# Mutating a minibinder against a SAM-dependent methyltransferase

The target is a SAM-dependent methyltransferase from Eubacteriales, or possibly one domain of it.

Target sequence: MKTDPVLKPGERIDDLQRNGRVIIQNPARFCFGIDAVLLSGFAHVKRGETVIDLGSGNGILPILLEAKNDGKSFTGLEIQPENVDMARRSVRINGTEKISFIEGDIKEASQIFGRGRTDVVVSNPPYMKAGSGVKNTTDAKMIARHEILVSLDDLVRETSALLKDGGRCYYVHRPFRLVDIFSKMRENKVEPKRLRLVYPQIDKEPVLALIEGRKNGGDELKVEKPLVLYNSDGTYSDEMRENYGF

Starting binder sequence: SDYSHLKSALRLLGFVDLFTEEQLRELDEARVTPSDVILTFFEFRDEGGNSREGFKDYLMDFARRKAAQ

The predicted pose of the binder on its target:
Amino acid sequence: MKTDPVLKPGERIDDLQRNGRVIIQNPARFCFGIDAVLLSGFAHVKRGETVIDLGSGNGILPILLEAKNDGKSFTGLEIQPENVDMARRSVRINGTEKISFIEGDIKEASQIFGRGRTDVVVSNPPYMKAGSGVKNTTDAKMIARHEILVSLDDLVRETSALLKDGGRCYYVHRPFRLVDIFSKMRENKVEPKRLRLVYPQIDKEPVLALIEGRKNGGDELKVEKPLVLYNSDGTYSDEMRENYGF
Amino acid sequence: SDYSHLKSALRLLGFVDLFTEEQLRELDEARVTPSDVILTFFEFRDEGGNSREGFKDYLMDFARRKAAQ
Repeated sequence: MKTDPVLKPGERIDDLQRNGRVIIQNPARFCFGIDAVLLSGFAHVKRGETVIDLGSGNGILPILLEAKNDGKSFTGLEIQPENVDMARRSVRINGTEKISFIEGDIKEASQIFGRGRTDVVVSNPPYMKAGSGVKNTTDAKMIARHEILVSLDDLVRETSALLKDGGRCYYVHRPFRLVDIFSKMRENKVEPKRLRLVYPQIDKEPVLALIEGRKNGGDELKVEKPLVLYNSDGTYSDEMRENYGF
Repeated sequence: SDYSHLKSALRLLGFVDLFTEEQLRELDEARVTPSDVILTFFEFRDEGGNSREGFKDYLMDFARRKAAQ
């Protein structure tokens, strides 16, 4: 059946330079960034596996993962209907049958998708609750921190509920949040197995943490070599050019 | 003057066409690096920043402080 996706005002189609895949974005609103791209490269998806993206936004992670991996299905759960609509239109342009999006809350993911049925869960959750343009005070920062930690509780609980025994999850988050994330993962029987820190430059502090967990996994975390974005001269590192298309 | 080094970092963050050529020139003259852009963005987000105009103001302020050193 022929589909005729209509771009809404302010939207554009961006080429992902992966297997002919494109994505609809609105530059005045949310656009995917490096965190989603790096997470898609860090995640391992085996042939025939099912993947759920919790908080899928405009659909970038399911699209990138499907482009790279011969998985069975790639489903995004997204609470904002505008994001779900945009992501669905991207799938219609790409013509893939393995990718779908469902409007829903992460808190209810296991009710929506069933318990213990998913091979891989991925998520790029918000790093801090968005402000309203109001001046951030100490009280506002404490409230935003609390809300992020509660959201992480829900995310990790539902991740664990979705995963098969031995299933994996992949998160990207801020390095300062690592202890909280690892603690919540272990509380939910999801063992941290791989950590890779992302550096703007090797001599700077890291900006992102890429995390792999395994449902009922054994202990011993592997801390992988740094992922460095830029050489000291300001050019992209070899890994960024070779593995991520920059 | 195409400011490709700055545009590369903004592209990584998902900000295409956020800055004018005059603003890119000011950033370059202040010697703002791609790493500075990345670090400043995550500082902005850690402080609860969530708007494109907010990030633009935040980065321009960083550039002016850097230029004054």

Everything said here about structures and binding comes from computational prediction, not from measurement.

## 1. A9Y

The mutation A9Y reduced predicted binding. In the binder's first helix, A9 had formed a backbone hydrogen bond with target Y230. The tyrosine lay against target Y230 and G234, but that bond disappeared, as did one from binder S8 to the same tyrosine. A large ring may have crowded the helix where it met this target loop. The starting design remained the template.

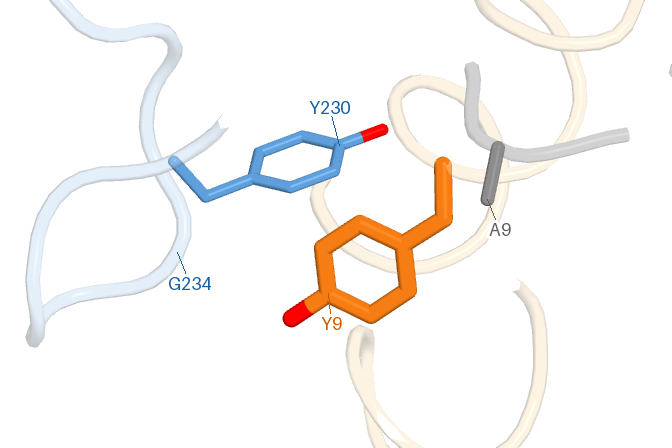
A9Y beside target Y230 and G234, with the old side chain in gray, the new one in orange and the target's residues in blue. These views use one predicted model apiece and draw its polar contacts as dashes; only those that persist from model to model count as bonds in the text.

## 2. F42Y

With F42Y, the mutant was expected to be a stronger binder. F42, in the binder's third helix, had nestled among target Y127, R174, V207 and L208. Tyrosine kept this packing and added a hydrogen bond to target D35. Its hydroxyl plausibly helped in this setting by offering the carboxylate a partner without sacrificing the ring. This mutant became the template.

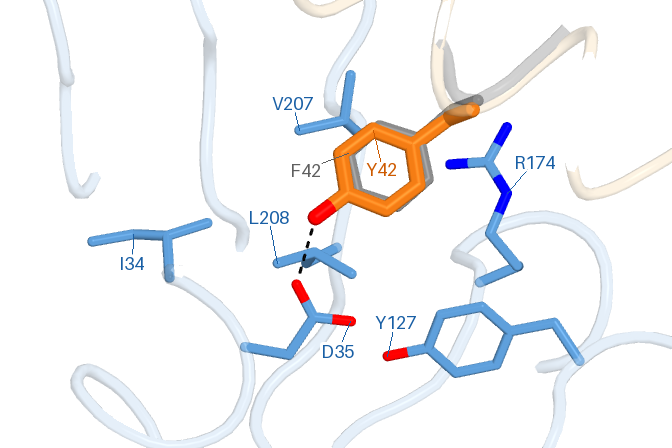
F42Y among target I34, D35, Y127, R174, V207 and L208.

## 3. A9Y

A9Y was made on the new template, and predicted binding was reduced. This time the backbone hydrogen bond to target Y230 survived, with the ring resting against Y230 and G234. However, binder S8 lost its hydrogen bond to Y230, and binder L12 lost its backbone pairing with target I34. Bulk at position 9 therefore seemed to disturb the neighbors even when its own bond held. The template was kept.

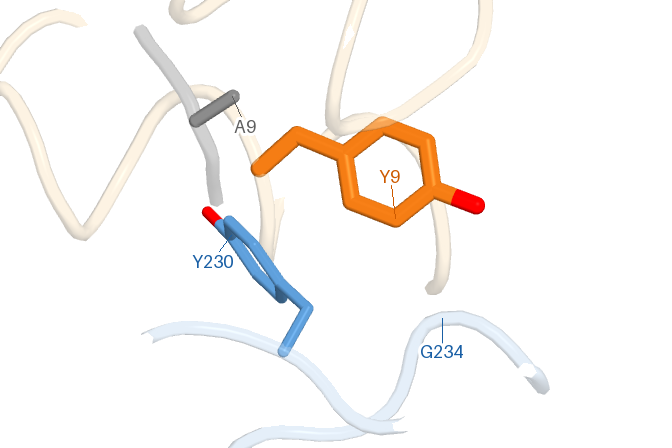
A9Y next to target Y230 and G234.

## 4. Y42E and F44Y

Combining Y42E and F44Y gave what was expected to be a much weaker binder. Glutamate at binder position 42 still touched target R174 and L208 but lost Y127 and V207, and it put a negative charge beside target D35, where tyrosine had made a hydrogen bond. Binder position 44 had no lasting contact before or after. Repulsion and lost packing were the likely causes, although the mutations were not separated. Neither was kept.

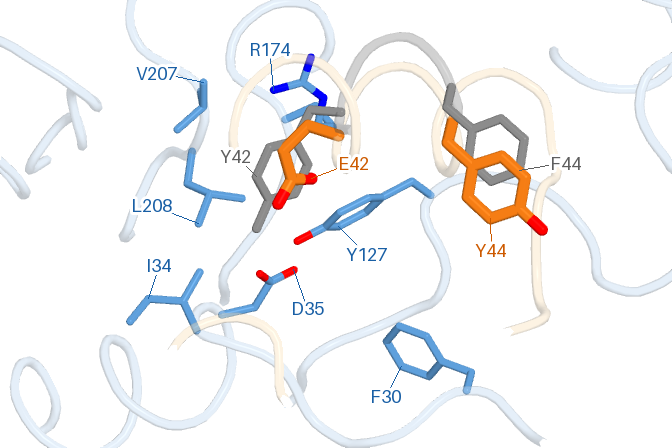
Y42E and F44Y with target F30, D35, Y127, R174, V207 and L208.

## 5. A9F and R52T

For A9F with R52T, predicted binding was sharply reduced. Binder F9 touched target Y230 but lacked alanine's backbone hydrogen bond. In the binder's fourth helix, T52 preserved arginine's hydrogen bond to the backbone of target P27 while losing contact with A28. Given the tyrosine mutants, the ring at position 9 was the more obvious suspect, but threonine could have contributed. The template stayed as it was.

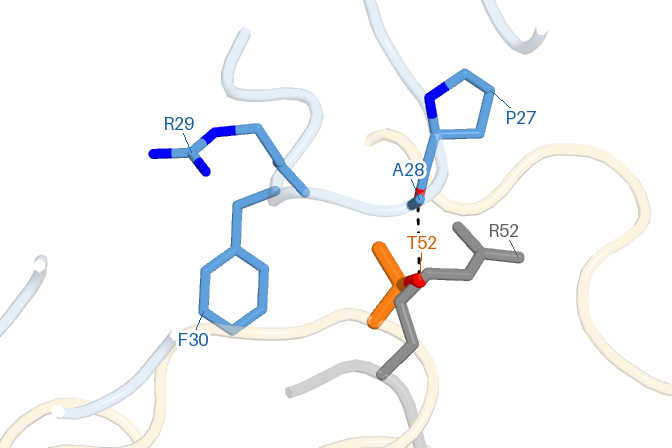
R52T near target P27, A28, R29 and F30.

## 6. P34L and N50I

P34L together with N50I left predicted binding essentially unchanged. In the binder's third helix, P34 had rested against target Y230, and leucine extended this to Q201 and G234. Binder loop residue N50 had only grazed target A130 and G131, and isoleucine made no persistent contact. Wider contact at position 34 thus came with no net benefit in this pair, and the template was retained.

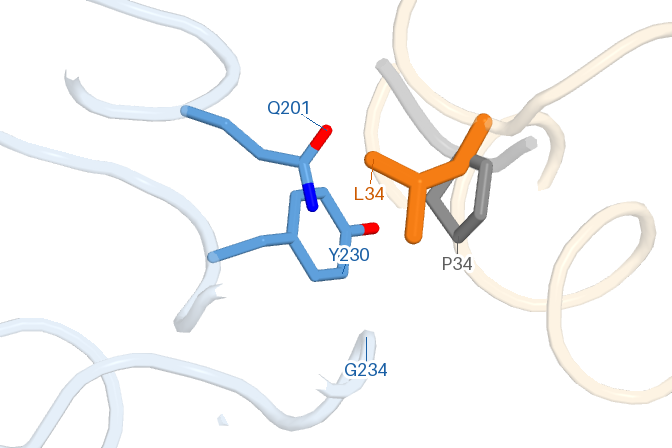
P34L beside target Q201, Y230 and G234.

## 7. D46Y and N50M

The mutant carrying D46Y and N50M was expected to be a far weaker binder. Binder D46, in the third helix, had formed a salt bridge with target R174 and touched F176. Tyrosine kept the F176 contact and paired its backbone with target K129, while binder M50 reached target M128 and I148. The salt bridge was gone, along with the hydrogen bond from binder Y42 to target D35. These polar losses may have outweighed the gains. Both mutations were discarded.

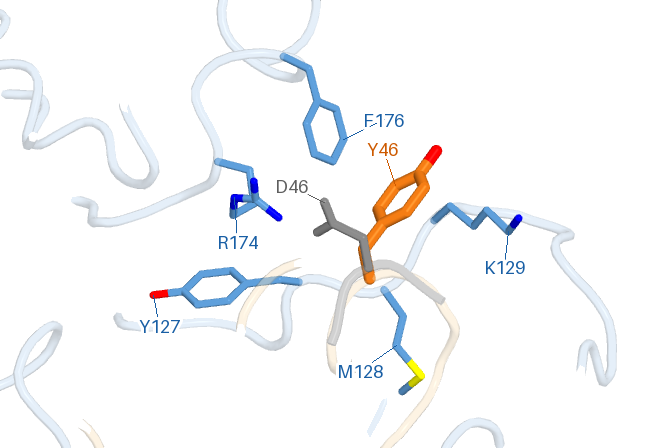
D46Y with target Y127, M128, K129, R174 and F176.

## 8. R45M and S51T

R45M and S51T were introduced together, and predicted binding was improved. R45, in the binder's third helix, had merely brushed target Y127 and M128, whereas methionine settled against target F30, F32 and Y127. A flexible, nonpolar side chain probably suited this aromatic patch better than a charged one. Binder T51, in a loop, gained only a faint contact with target F30. Neither mutation was tested alone, and both were carried into the new template.

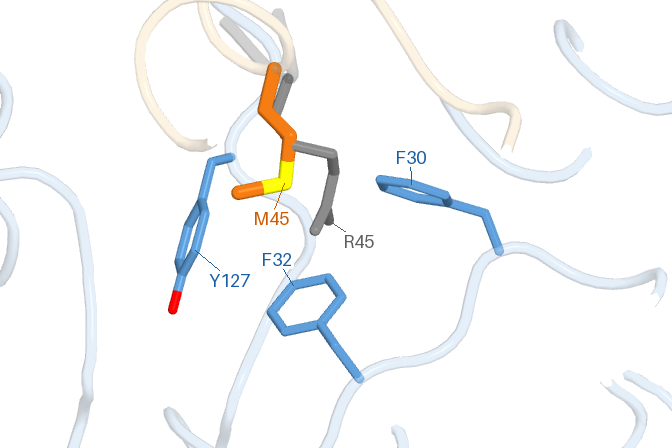
R45M against target F30, F32 and Y127.

## 9. A9M

A9M greatly reduced predicted binding. In this template, binder A9 both touched target Y230 and formed a backbone hydrogen bond with it. Methionine kept only the touch, and binder L12 lost its own contact with Y230. Since a flexible chain fared poorly just as the rings had, size was probably the difficulty. Alanine was retained.

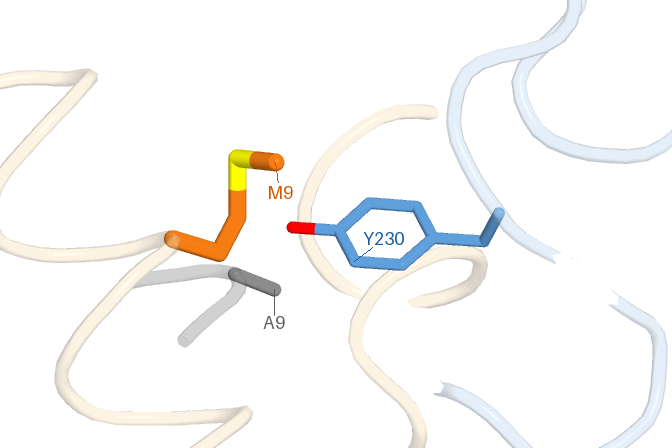
A9M beside target Y230.

## 10. G48T and R52Y

A weaker binder was expected from G48T plus R52Y. Binder loop residue G48 had skimmed target M128, V134 and N136, and threonine found no stable partner. Binder Y52 escaped arginine's like-charge approach to target R12 but gave up the hydrogen bond to P27, lying against target F30 instead. Binder F15 and F41 both lost F30, suggesting that the new ring displaced existing packing. Losing glycine's flexibility may also have mattered. The template did not change.

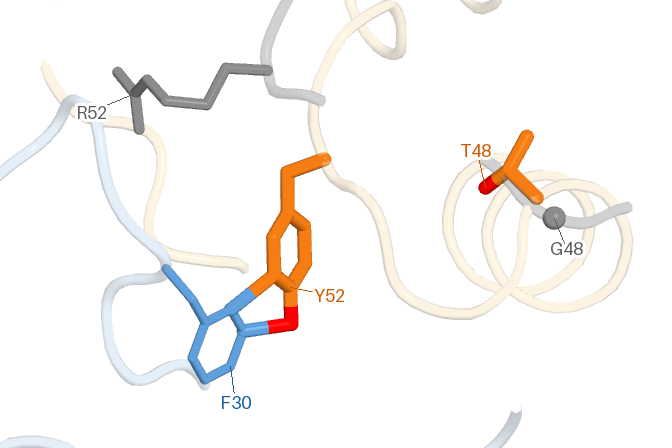
R52Y and G48T near target F30, with the old binder laid onto the new pose.

## 11. D46E and N50Y

When D46E was paired with N50Y, predicted binding was strongly reduced. Binder E46 preserved both the salt bridge to target R174 and the contact with F176. Binder Y50 lay against target A130 and G131, where asparagine had lightly touched F30 and N136. Farther away, binder H5 and S8 lost some of their hold on the target loop around Y230. The local contacts did not explain so large a drop, and neither mutation was adopted.

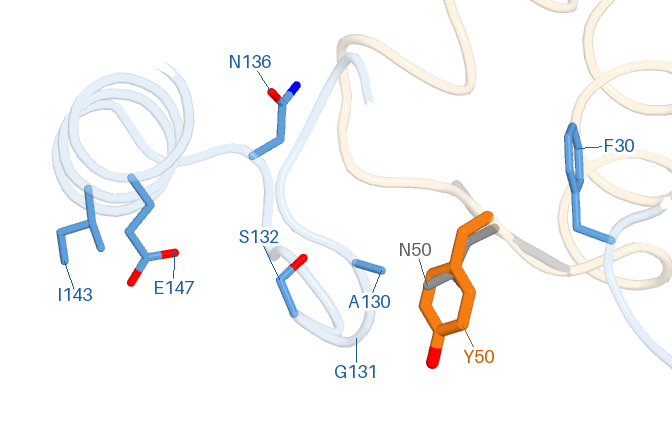
N50Y among target F30, A130, G131, S132, N136, I143 and E147.

## 12. D17A and S35T

The double mutant D17A and S35T was expected to be a weaker binder. Alanine removed the salt bridge between binder loop residue D17 and target R12. In the binder's third helix, T35 kept serine's hydrogen bond to target Q201 and contact with P200, and also reached K204. The missing charge pair was the simpler explanation, though it was not isolated. The template was left alone.

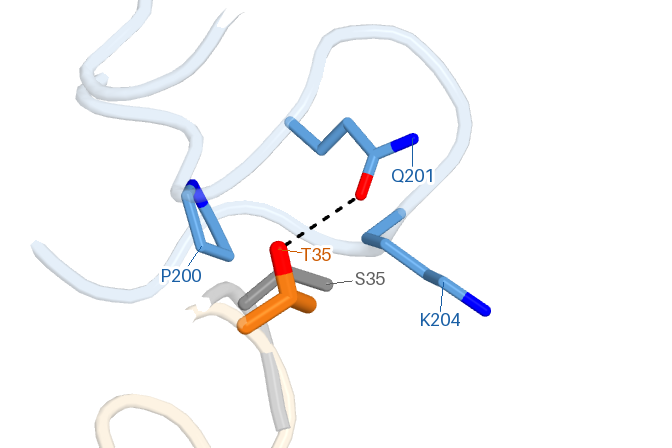
S35T next to target P200, Q201 and K204.

## 13. H5Y

Predicted binding was reduced by H5Y. H5, in the binder's first helix, had hydrogen-bonded to the backbone of target D233 and leaned against G234 and T235. Tyrosine made no lasting contact, and binder S8 and A9 loosened their hold on target Y230. Histidine's compact ring and hydrogen-bonding nitrogens apparently fitted this loop in a way the longer phenol could not, so H5 stayed.

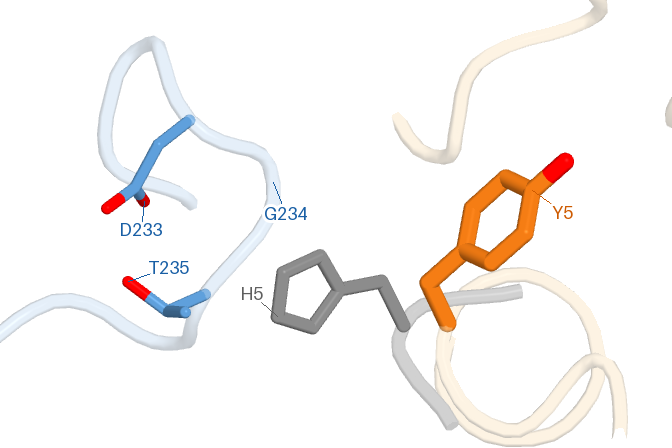
H5Y by target D233, G234 and T235.

## 14. Y42F

The reversion Y42F left predicted binding about the same. Binder F42 lost the hydrogen bond and contact with target D35 but remained against R174, V207 and L208. The hydroxyl's earlier advantage thus seemed to depend on context, perhaps mattering less once binder M45 supplied packing nearby. The aromatic ring looked like the more consistent requirement. The template kept Y42.

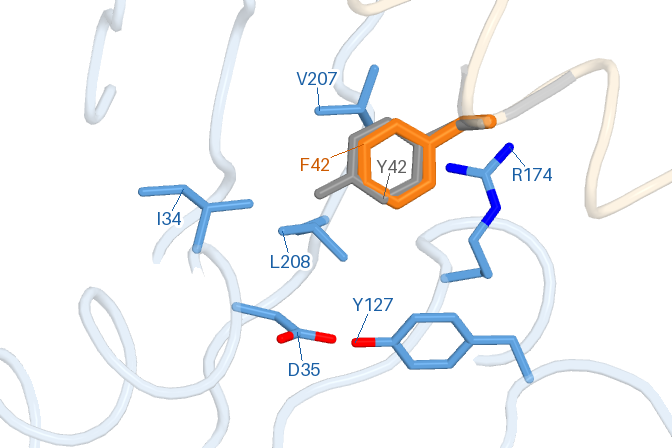
Y42F among target I34, D35, Y127, R174, V207 and L208.

## 15. F41I and M45W

F41I and M45W, both in the binder's third helix, yielded a mutant expected to be a weaker binder. Like phenylalanine, I41 touched target F30 and F32. W45 kept target F32 and Y127 but lost F30. Other binder residues gained contact with F32, so the patch may have repacked less favorably around the rigid indole and the smaller isoleucine. Neither change could be blamed alone, and both were dropped.

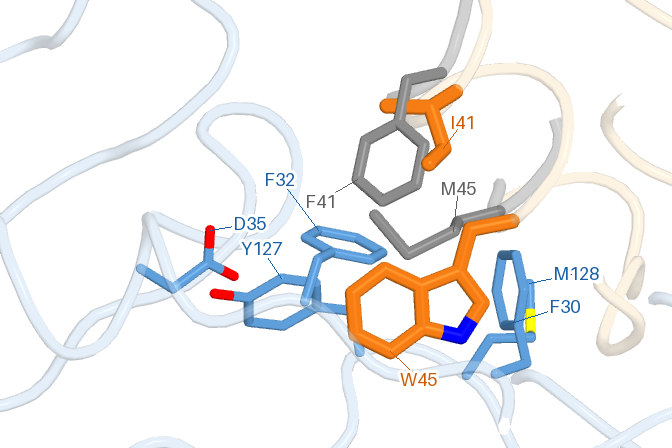
M45W and F41I with target F30, F32, D35, Y127 and M128.

## 16. S8M and R52V

With S8M and R52V, predicted binding was reduced by a wide margin. Binder S8 had hydrogen-bonded to target Y230 through both side chain and backbone. Methionine lost that attachment, although it held on to target Y236. Binder V52 lacked arginine's hydrogen bond to target P27 and only grazed P27, A28 and R29. Both mutations traded polar anchoring for nonpolar side chains, and either could have been costly. The template was preserved.

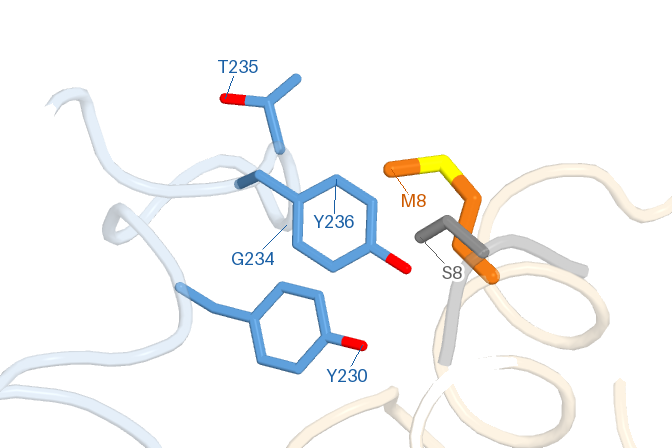
S8M beside target Y230, G234, T235 and Y236.

## 17. P34W

The P34W mutant was expected to be a much weaker binder. Binder P34 had touched target Y230 and G234. Tryptophan added Q201, S232 and D233, including a hydrogen bond to Q201. Meanwhile, in the binder's first helix, H5 lost target T235, S8 lost its backbone bond to Y236, and A9 lost its packing against Y230. Leucine had been tolerated here in a double mutant, but the larger indole may have pried that helix away. Proline stayed.

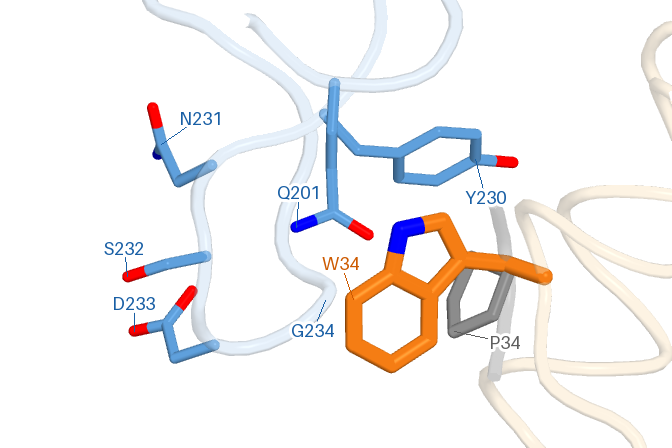
P34W against target Q201, Y230, N231, S232, D233 and G234.

## 18. A9W and D46V

For A9W combined with D46V, predicted binding was greatly reduced. The mutant could not be placed reliably on the target, so its contacts were unknown. Tryptophan may have crowded target Y230, which binder A9 had approached closely, and valine could not replace the salt bridge from binder D46 to target R174. These explanations remained conjecture, and neither mutation was kept.

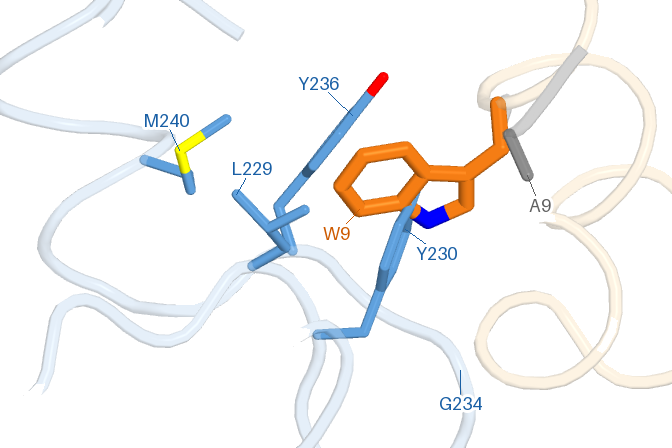
A9W with target L229, Y230, G234, Y236 and M240, with the mutant laid onto the earlier design's pose.

## The resulting design

The best design overall was mutant 8, carrying F42Y, R45M and S51T. Its predicted binding was improved over the starting design, and its interface was modelled with confidence.

Final binder sequence: SDYSHLKSALRLLGFVDLFTEEQLRELDEARVTPSDVILTFYEFMDEGGNTREGFKDYLMDFARRKAAQ

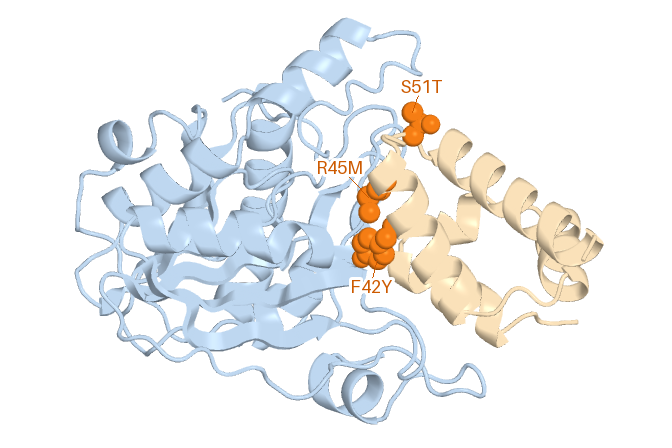
The whole final complex, with the target in pale blue, the binder in pale orange and the side chains that differ from the start as orange spheres.

## What the predictions favored

Along the binder's first helix, the predictions favored a close fit to the target loop around Y230: histidine at 5, serine at 8 and a small residue at 9. Binder L12 supplied nonpolar packing against target I34, Y230, Y236, M240 and F246, although it was never mutated.

In the third helix, they favored a modest side chain at 34, a small hydrogen-bonding one at 35, and an aromatic ring at 42 against target R174, V207 and L208, with tyrosine's bond to target D35 helping in only one context. The unmutated binder residues I38 and L39 covered target P200. Binder F41 and M45, joined by F15 and F44, gave the target's aromatic patch of F30, F32 and Y127 a nonpolar partner.

The favored design also kept salt bridges from binder D46 to target R174 and from binder D17 to target R12, plus a hydrogen bond from binder R52 to target P27. Evidence for these came only from double mutants.

Above all, the predictions argued against bulk at binder position 9 and tryptophan at 34, and less firmly against a negative charge facing target D35. Extra contacts were a poor guide when they came at the expense of the first helix's fit around target Y230.